Interviewer: What chemical problem does this site pose?

Designer: The target, a hemerythrin domain-containing protein from Bryobacterales, presents a largely helical surface where small and nonpolar side chains lie among glutamates and arginines. A binder has to cover the greasy parts while accommodating those charges. All structures and binding effects here are computed, not measured.

Interviewer: The target sequence is: MAAVQKETGAGLIELLLGEHGCILALLRSMEQRLSSMGLAELKGCGAALEAVLQAHAVEEDQLLFASLDHAPPALEKALEAMCGEHEEMRRLLEELHTVRQSGRARSLLRRLMDLVREHFAVEERLLFGLVRERISEDRLRELGRHYARRRGVEAG

The starting 63-residue minibinder is: NKVKITFEELEKELEKAFDEIFDELFEDGNPEEIEKIIEKKMVEYVIKYIAVLKKKKKKKKKR

Folding the sequences together gives this model.
Amino acid sequence: MAAVQKETGAGLIELLLGEHGCILALLRSMEQRLSSMGLAELKGCGAALEAVLQAHAVEEDQLLFASLDHAPPALEKALEAMCGEHEEMRRLLEELHTVRQSGRARSLLRRLMDLVREHFAVEERLLFGLVRERISEDRLRELGRHYARRRGVEAG
Amino acid sequence: NKVKITFEELEKELEKAFDEIFDELFEDGNPEEIEKIIEKKMVEYVIKYIAVLKKKKKKKKKR
């Protein structure tokens, strides 16, 4: 696995937008075949989403949102809502793991996919802009270097 | 040989890769294998995305 470079020059928000793009492409592929999937395929999609969403949410929570200590109350409420949506995604994934009927599995996966799209849209259209108002570009690049170490450092 | 792909082309390439994975693996494939392949594709995508960003930022630093 190739490591992400220690000094990418990209800020954390750009890196998270890259992850959004990847996850959205995955959702488009799943959407095209959602109605024809059986239970095993639906659970496989759930597992694939879990792998990318959990890692993505951890980076947002631990690097980006945690760096906004002492945000104004309105921004704090927005951040708490975003973290709550990450928890709801985990809950839907947990339900999908235990479900035994393809109809319910399909419904859960569709709800998860809709939640992810809505979550990303709010982040892209509102939250990241508010974050840029409070965190300098240089600091976002520093957080991007932390991201690179967490995701991409192989040796060491 | 620098990266010449745009963000839109990179996203289309990724989506096509996912389509092919689902077409082949869900017809006869192993769901656990699909999970690993998709994780690998995400890491590959982010690395390429970073490379595109670095090239764009180098071109724009001349402001």

Each step mutates the incumbent, the best binder so far. After F to Q at position 22 and Y to V at position 49, does it bind more or less avidly?

Designer: Less avidly, the prediction suggests. In the binder's first helix, F22 lies against target L26, S29, M30, R33 and C45; in its second, Y49 covers target L17 and G18. The variant has no reliable placement. Losing nonpolar coverage at either position could be responsible.

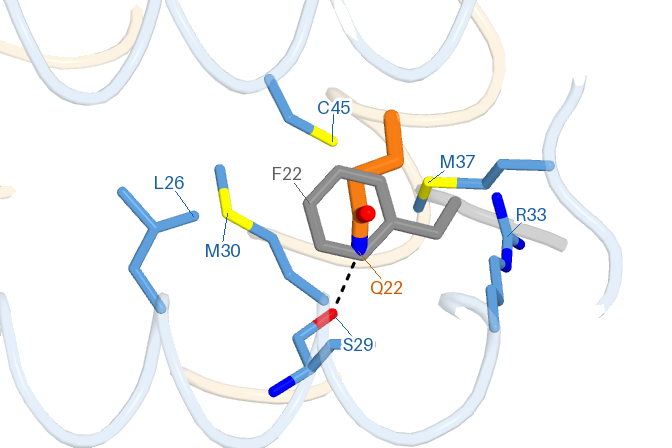
F to Q at position 22 near target L26, M30 and C45, with the old side chain gray, the new one orange and target residues blue. Only one of the repeated predictions is pictured each time, with dashes for its possible hydrogen bonds; some don't hold up in repeat predictions, and the text doesn't count them.

Interviewer: Do F to Q at position 18 and F to M at position 22 make a weaker binder?

Designer: Yes, a weaker one is predicted. Binder F18 ordinarily rests on target C22, A25 and L26, a nonpolar patch that probably suits glutamine poorly. But the variant's position is uncertain, and methionine may share the blame.

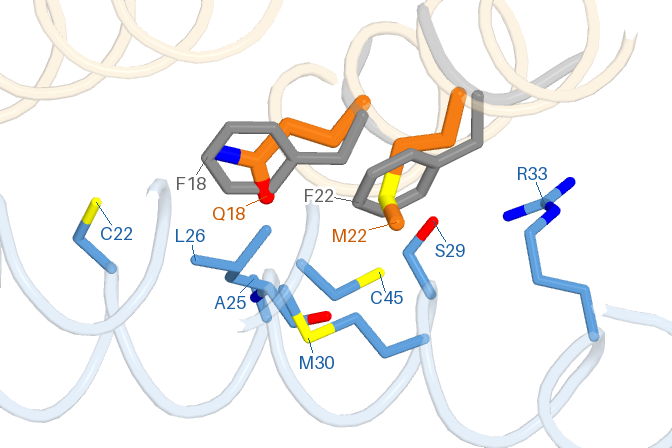
F to Q at position 18 and F to M at position 22, overlaid on the incumbent's pose near target C22, L26 and M30.

Interviewer: Are E to F at position 15 and V to Y at position 43 harmful or helpful?

Designer: Neither; roughly neutral as modelled. Binder position 15 trades its salt bridge with target R28 for contact with R28, S29 and Q32. Binder Y43 newly reaches target V4, and binder F26 gains target G44. The added contacts bring no clear advantage, so the incumbent stays.

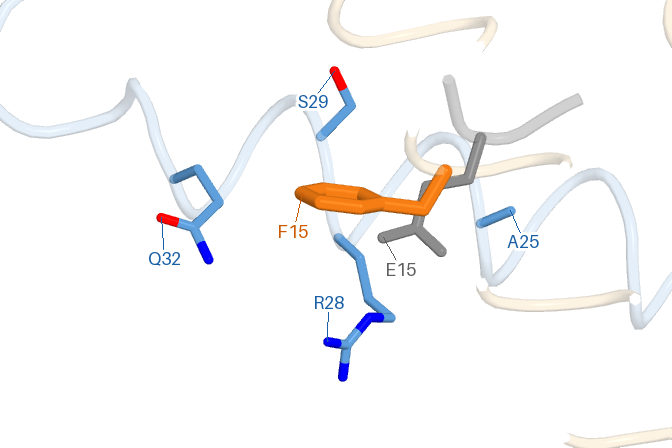
E to F at position 15, beside target R28, S29 and Q32.

Interviewer: Identify the impact of D to L at position 23 and Y to E at position 45.

Designer: Predicted binding strength decreases. Binder D23 pairs with target R33, while binder Y45 covers target G18 and C22. No dependable pose emerges, but leucine cannot form that salt bridge, and glutamate is plausibly a poor substitute for a ring lying over glycine.

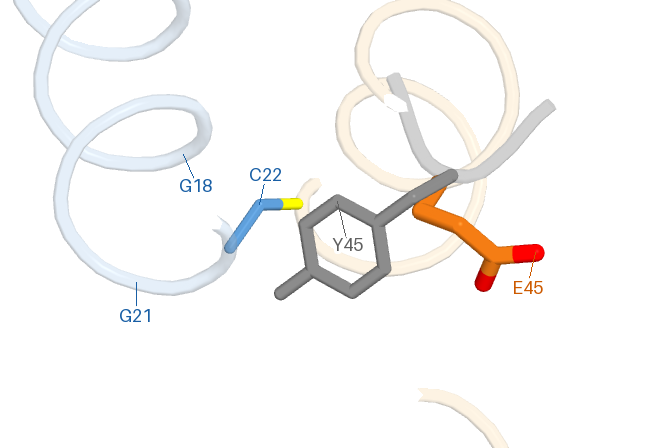
Y to E at position 45, beside target G18, G21 and C22.

Interviewer: After E to A at position 15 and L to K at position 53, is binding more or less avid?

Designer: Apparently neither; computed binding looks unchanged. Binder A15 gives up the bridge to target R28 and only grazes S29. Binder K53 brushes target E14, where leucine makes fuller contact. Both original interactions seem dispensable, though neither mutation is kept.

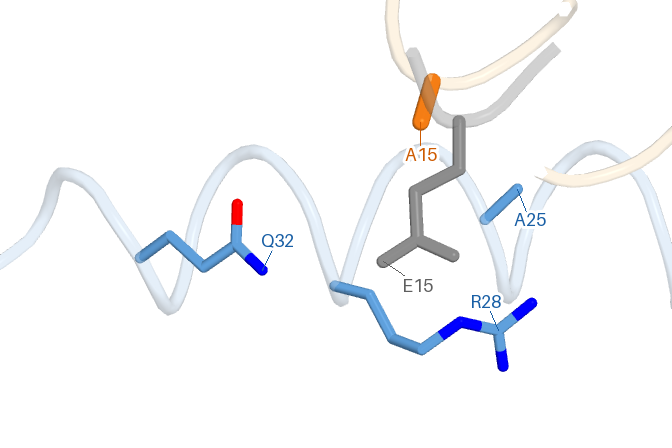
E to A at position 15, beside target A25, R28 and Q32.

Interviewer: Might Y to Q at position 45 and Y to L at position 49 weaken the binder?

Designer: Yes, it is predicted to be weaker. The tyrosines cover target L17, G18 and C22, and without them the binder cannot be placed with confidence. Glycine leaves the helix backbone exposed, which broad rings may cover better than these replacements.

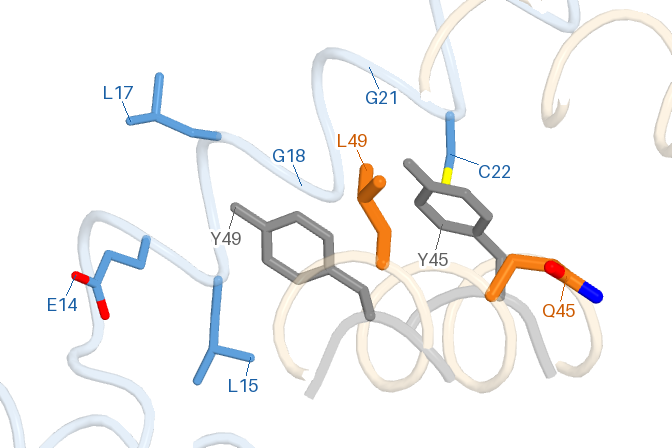
Y to Q at position 45 and Y to L at position 49, beside target L17, G18 and C22.

Interviewer: Is F to Y at position 26, with Y to L at position 49, harmful or helpful?

Designer: Harmful, by prediction, with no trustworthy pose. Binder F26 sits against target M37, E41 and C45, where an added hydroxyl might be awkward. However, every variant so far that replaces binder Y49 fares worse, always with a second mutation, so the cause remains open.

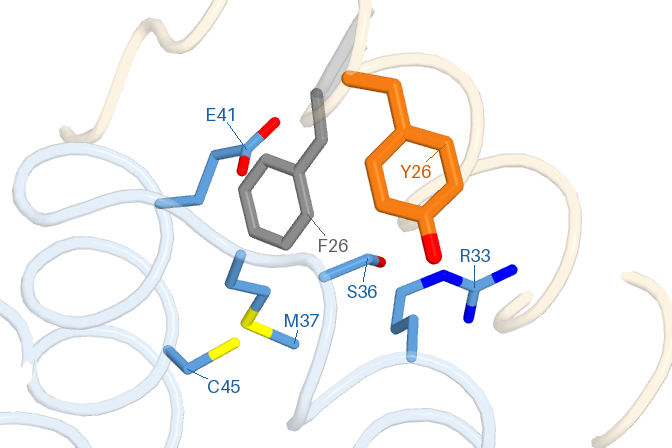
F to Y at position 26, overlaid on the incumbent's pose near target M37, E41 and C45.

Interviewer: What is the impact of D to P at position 19 and K to E at position 54?

Designer: Computed binding strength is about the same, though the pose is doubtful. In the incumbent, D19 hydrogen-bonds to target S29 and pairs with R33, while binder K54 touches target T8. Proline usually disrupts helices, and the contacts do not explain this tolerance. The incumbent stays.

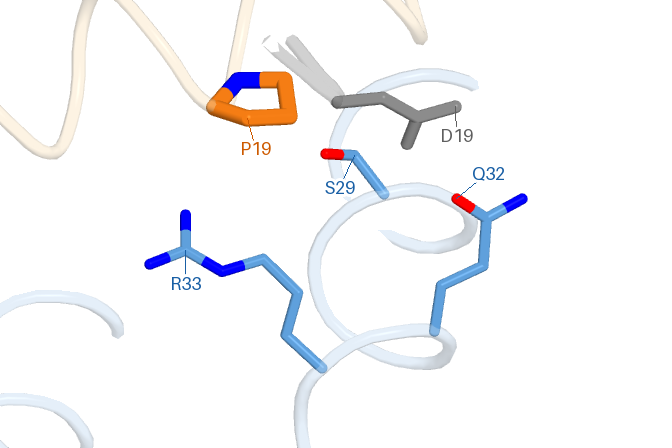
D to P at position 19, beside target S29, Q32 and R33.

Interviewer: After D to S at position 19 and K to Q at position 54, does it bind more or less avidly?

Designer: Neither, it seems from the prediction. Binder S19 only skims target S29 and R33, losing the hydrogen bonds and salt bridge, and binder Q54 scarcely reaches target T8. The original contacts appear to contribute little. The starting design remains the incumbent.

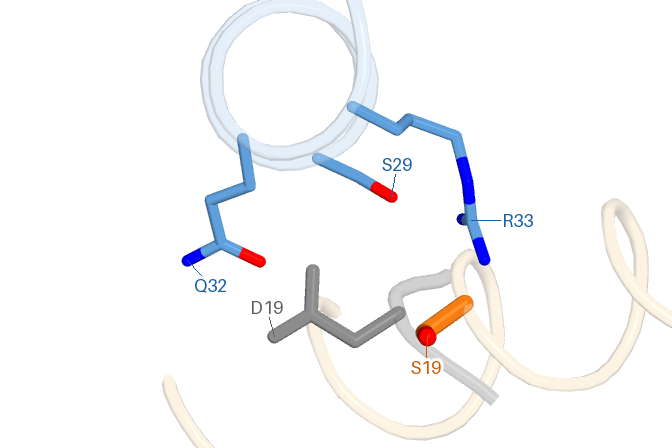
D to S at position 19, beside target S29, Q32 and R33.

Interviewer: Could you tell me whether E to A at position 15 and F to L at position 22 make a weaker binder?

Designer: Not weaker; far stronger in the prediction, and both mutations carry forward. Binder L22 keeps target S29, M30 and R33 but loses L26 and C45. Binder A15 just brushes target S29, and the salt bridges from binder positions 15 and 19 disappear.

Contacts alone do not explain the gain. Leucine may seat the helix more comfortably than phenylalanine, and alanine favors helices. Alanine's earlier appearance in a neutral pair points toward leucine, but neither mutation is isolated.

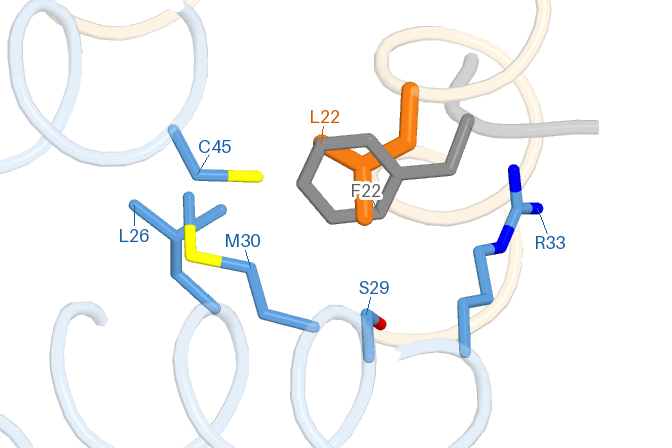
F to L at position 22, beside target L26, S29, M30, R33 and C45.

Interviewer: Are E to G at position 11 and F to R at position 26 harmful or helpful to this incumbent's complex?

Designer: Very harmful, as modelled. Glycine removes binder E11's salt bridge with target R28 and may loosen the helix. Binder R26 pairs with target E41, but abandons M37 and C45 and approaches the like charge of R33. Neither that new bridge nor new contact between binder I38 and target L26 appears to compensate.

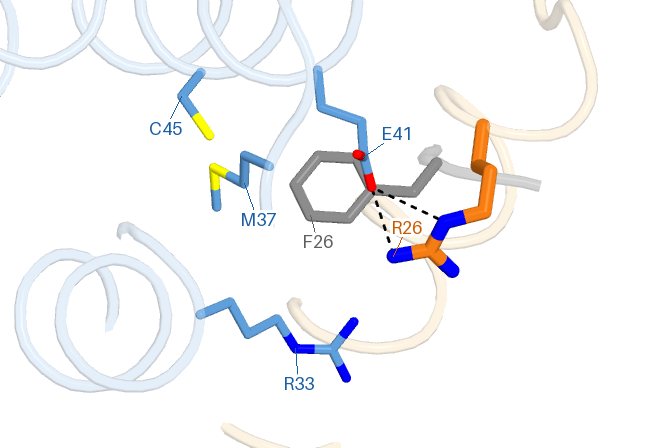
F to R at position 26, beside target R33, M37, E41 and C45.

Interviewer: Identify the impact of E to Q at position 11 and I to L at position 50.

Designer: Predicted binding strength is essentially unaffected. Binder Q11 replaces the salt bridge with hydrogen bonds to target R28 and the backbone of G21. Binder L50 retains target A10, E14 and L15 and adds T8. These look like equivalent exchanges, and neither is kept.

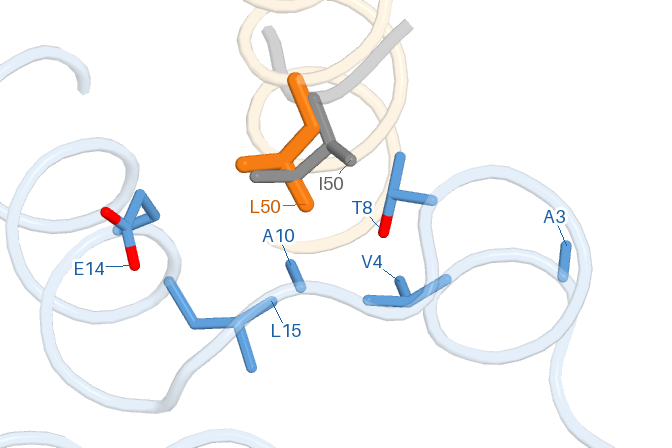
I to L at position 50, beside target T8, A10, E14 and L15.

Interviewer: After L to F at position 25 and M to P at position 42, is binding more or less avid?

Designer: Much less avid, the prediction suggests. Binder F25 adds target E41 to its contact with G44, while binder P42 keeps target E19, C22 and V52 but loses I23. Elsewhere, binder D19, I38 and E39 gain target R33, A48 and A51 respectively, and binder I47 loses target V4. Proline distorting the second helix is a plausible cause, though phenylalanine may contribute.

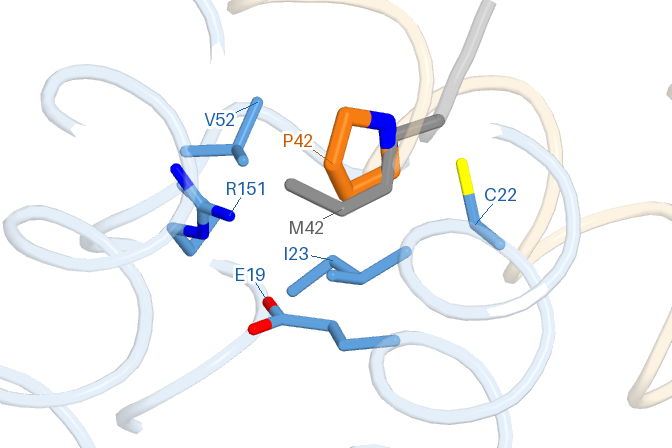
M to P at position 42, beside target E19, C22, I23 and V52.

Interviewer: Do E to M at position 39 and I to V at position 47 make a weaker binder?

Designer: Stronger, in fact, by prediction, and this becomes the incumbent. Binder E39 has no consistent partner, whereas methionine reaches target V52 and A55. The smaller binder V47 keeps target V153 and releases V4, while binder V43 gains target R151. Covering another nonpolar patch could explain the improvement, but the credit belongs to the pair.

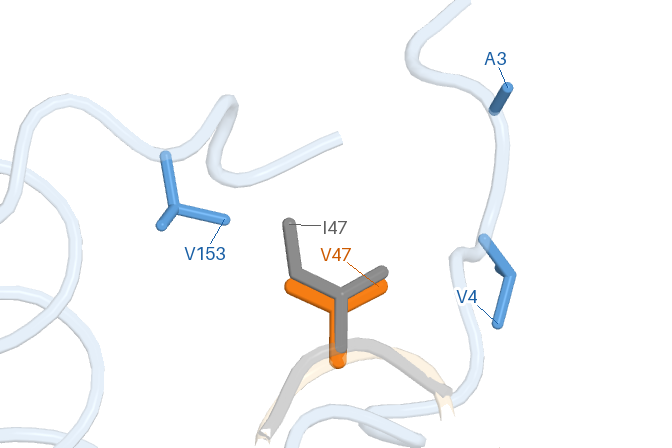
I to V at position 47, beside target A3, V4 and V153.

Interviewer: Are L to D at position 22 and E to I at position 35 harmful or helpful?

Designer: Very harmful in the computation, leaving no credible placement. Binder L22 nestles against target S29, M30 and R33, and binder E35 touches target A51. Even with arginine nearby, burying aspartate beside methionine probably costs too much lost hydration. Isoleucine's share is unknown.

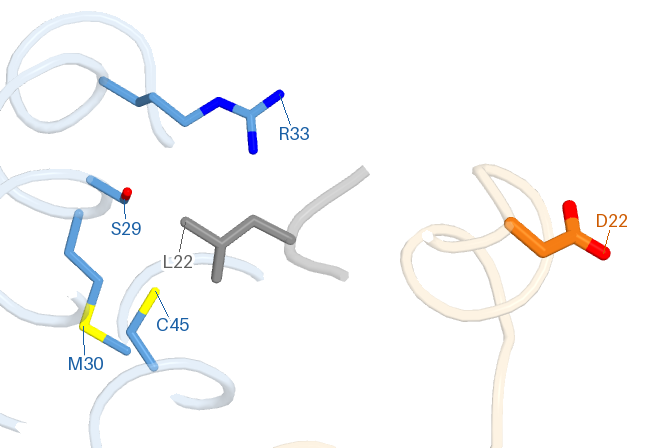
L to D at position 22, overlaid on the incumbent's pose near target S29, M30 and R33.

Interviewer: What is the impact of M to Q at position 39 and V to F at position 47?

Designer: Predicted binding strength falls sharply. Binder Q39 makes only glancing contact with target A51, V52, A55 and R151, while binder F47 leaves target V153 for Q5 and T8. Polarity at position 39, bulk at position 47, or both may spoil the fit.

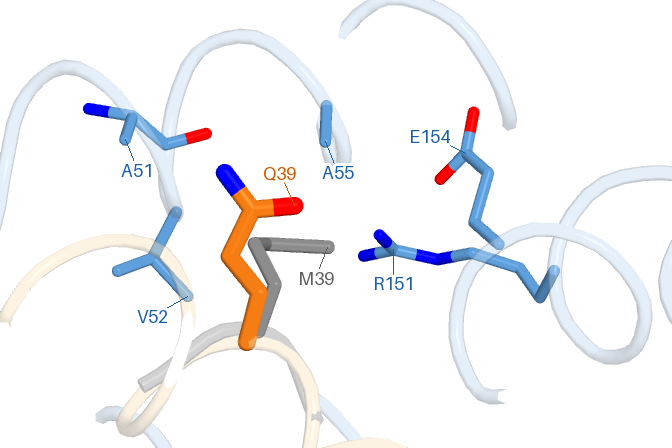
M to Q at position 39, beside target A51, V52, A55 and R151.

Interviewer: Which design comes out best overall?

Designer: The one carrying E to A at position 15, F to L at position 22, E to M at position 39 and I to V at position 47. It is predicted to bind far better than the start, with a confidently modelled interface.

Its sequence is: NKVKITFEELEKELAKAFDEILDELFEDGNPEEIEKIIMKKMVEYVVKYIAVLKKKKKKKKKR

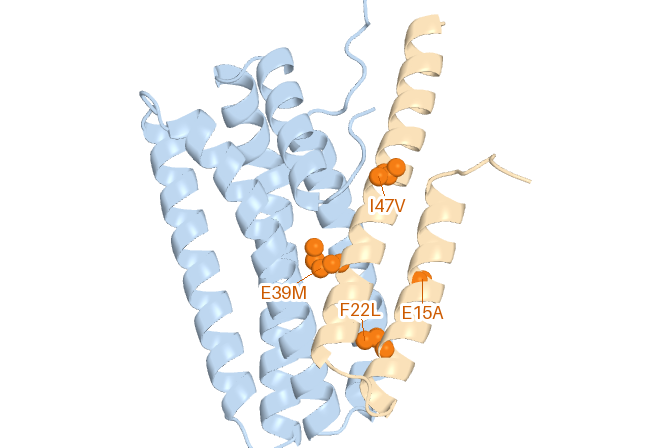
The final complex, with the target pale blue, the binder pale orange and side chains differing from the start as orange spheres.

Interviewer: What does this target want from a binder?

Designer: The predictions favor a well-fitted nonpolar face across two helices, although paired mutations make each preference an inference. On the first helix, that means binder F18 over target C22, A25 and L26, leucine at position 22 against target M30, and phenylalanine at position 26 against target M37 and C45.

On the second, they favor methionine at position 39 over target V52 and A55, methionine at position 42 reaching target I23, tyrosines at positions 45 and 49 around target G18, and a compact side chain at position 47 beside target V153. Binder D23's bridge to target R33 may be worth preserving, while binder positions 11, 15, 19, 43, 50, 53 and 54 look more forgiving.

They disfavor polar or charged replacements on the nonpolar face, proline at position 42 and a large ring at position 47. Extra contacts or salt bridges do not by themselves bring stronger predicted binding.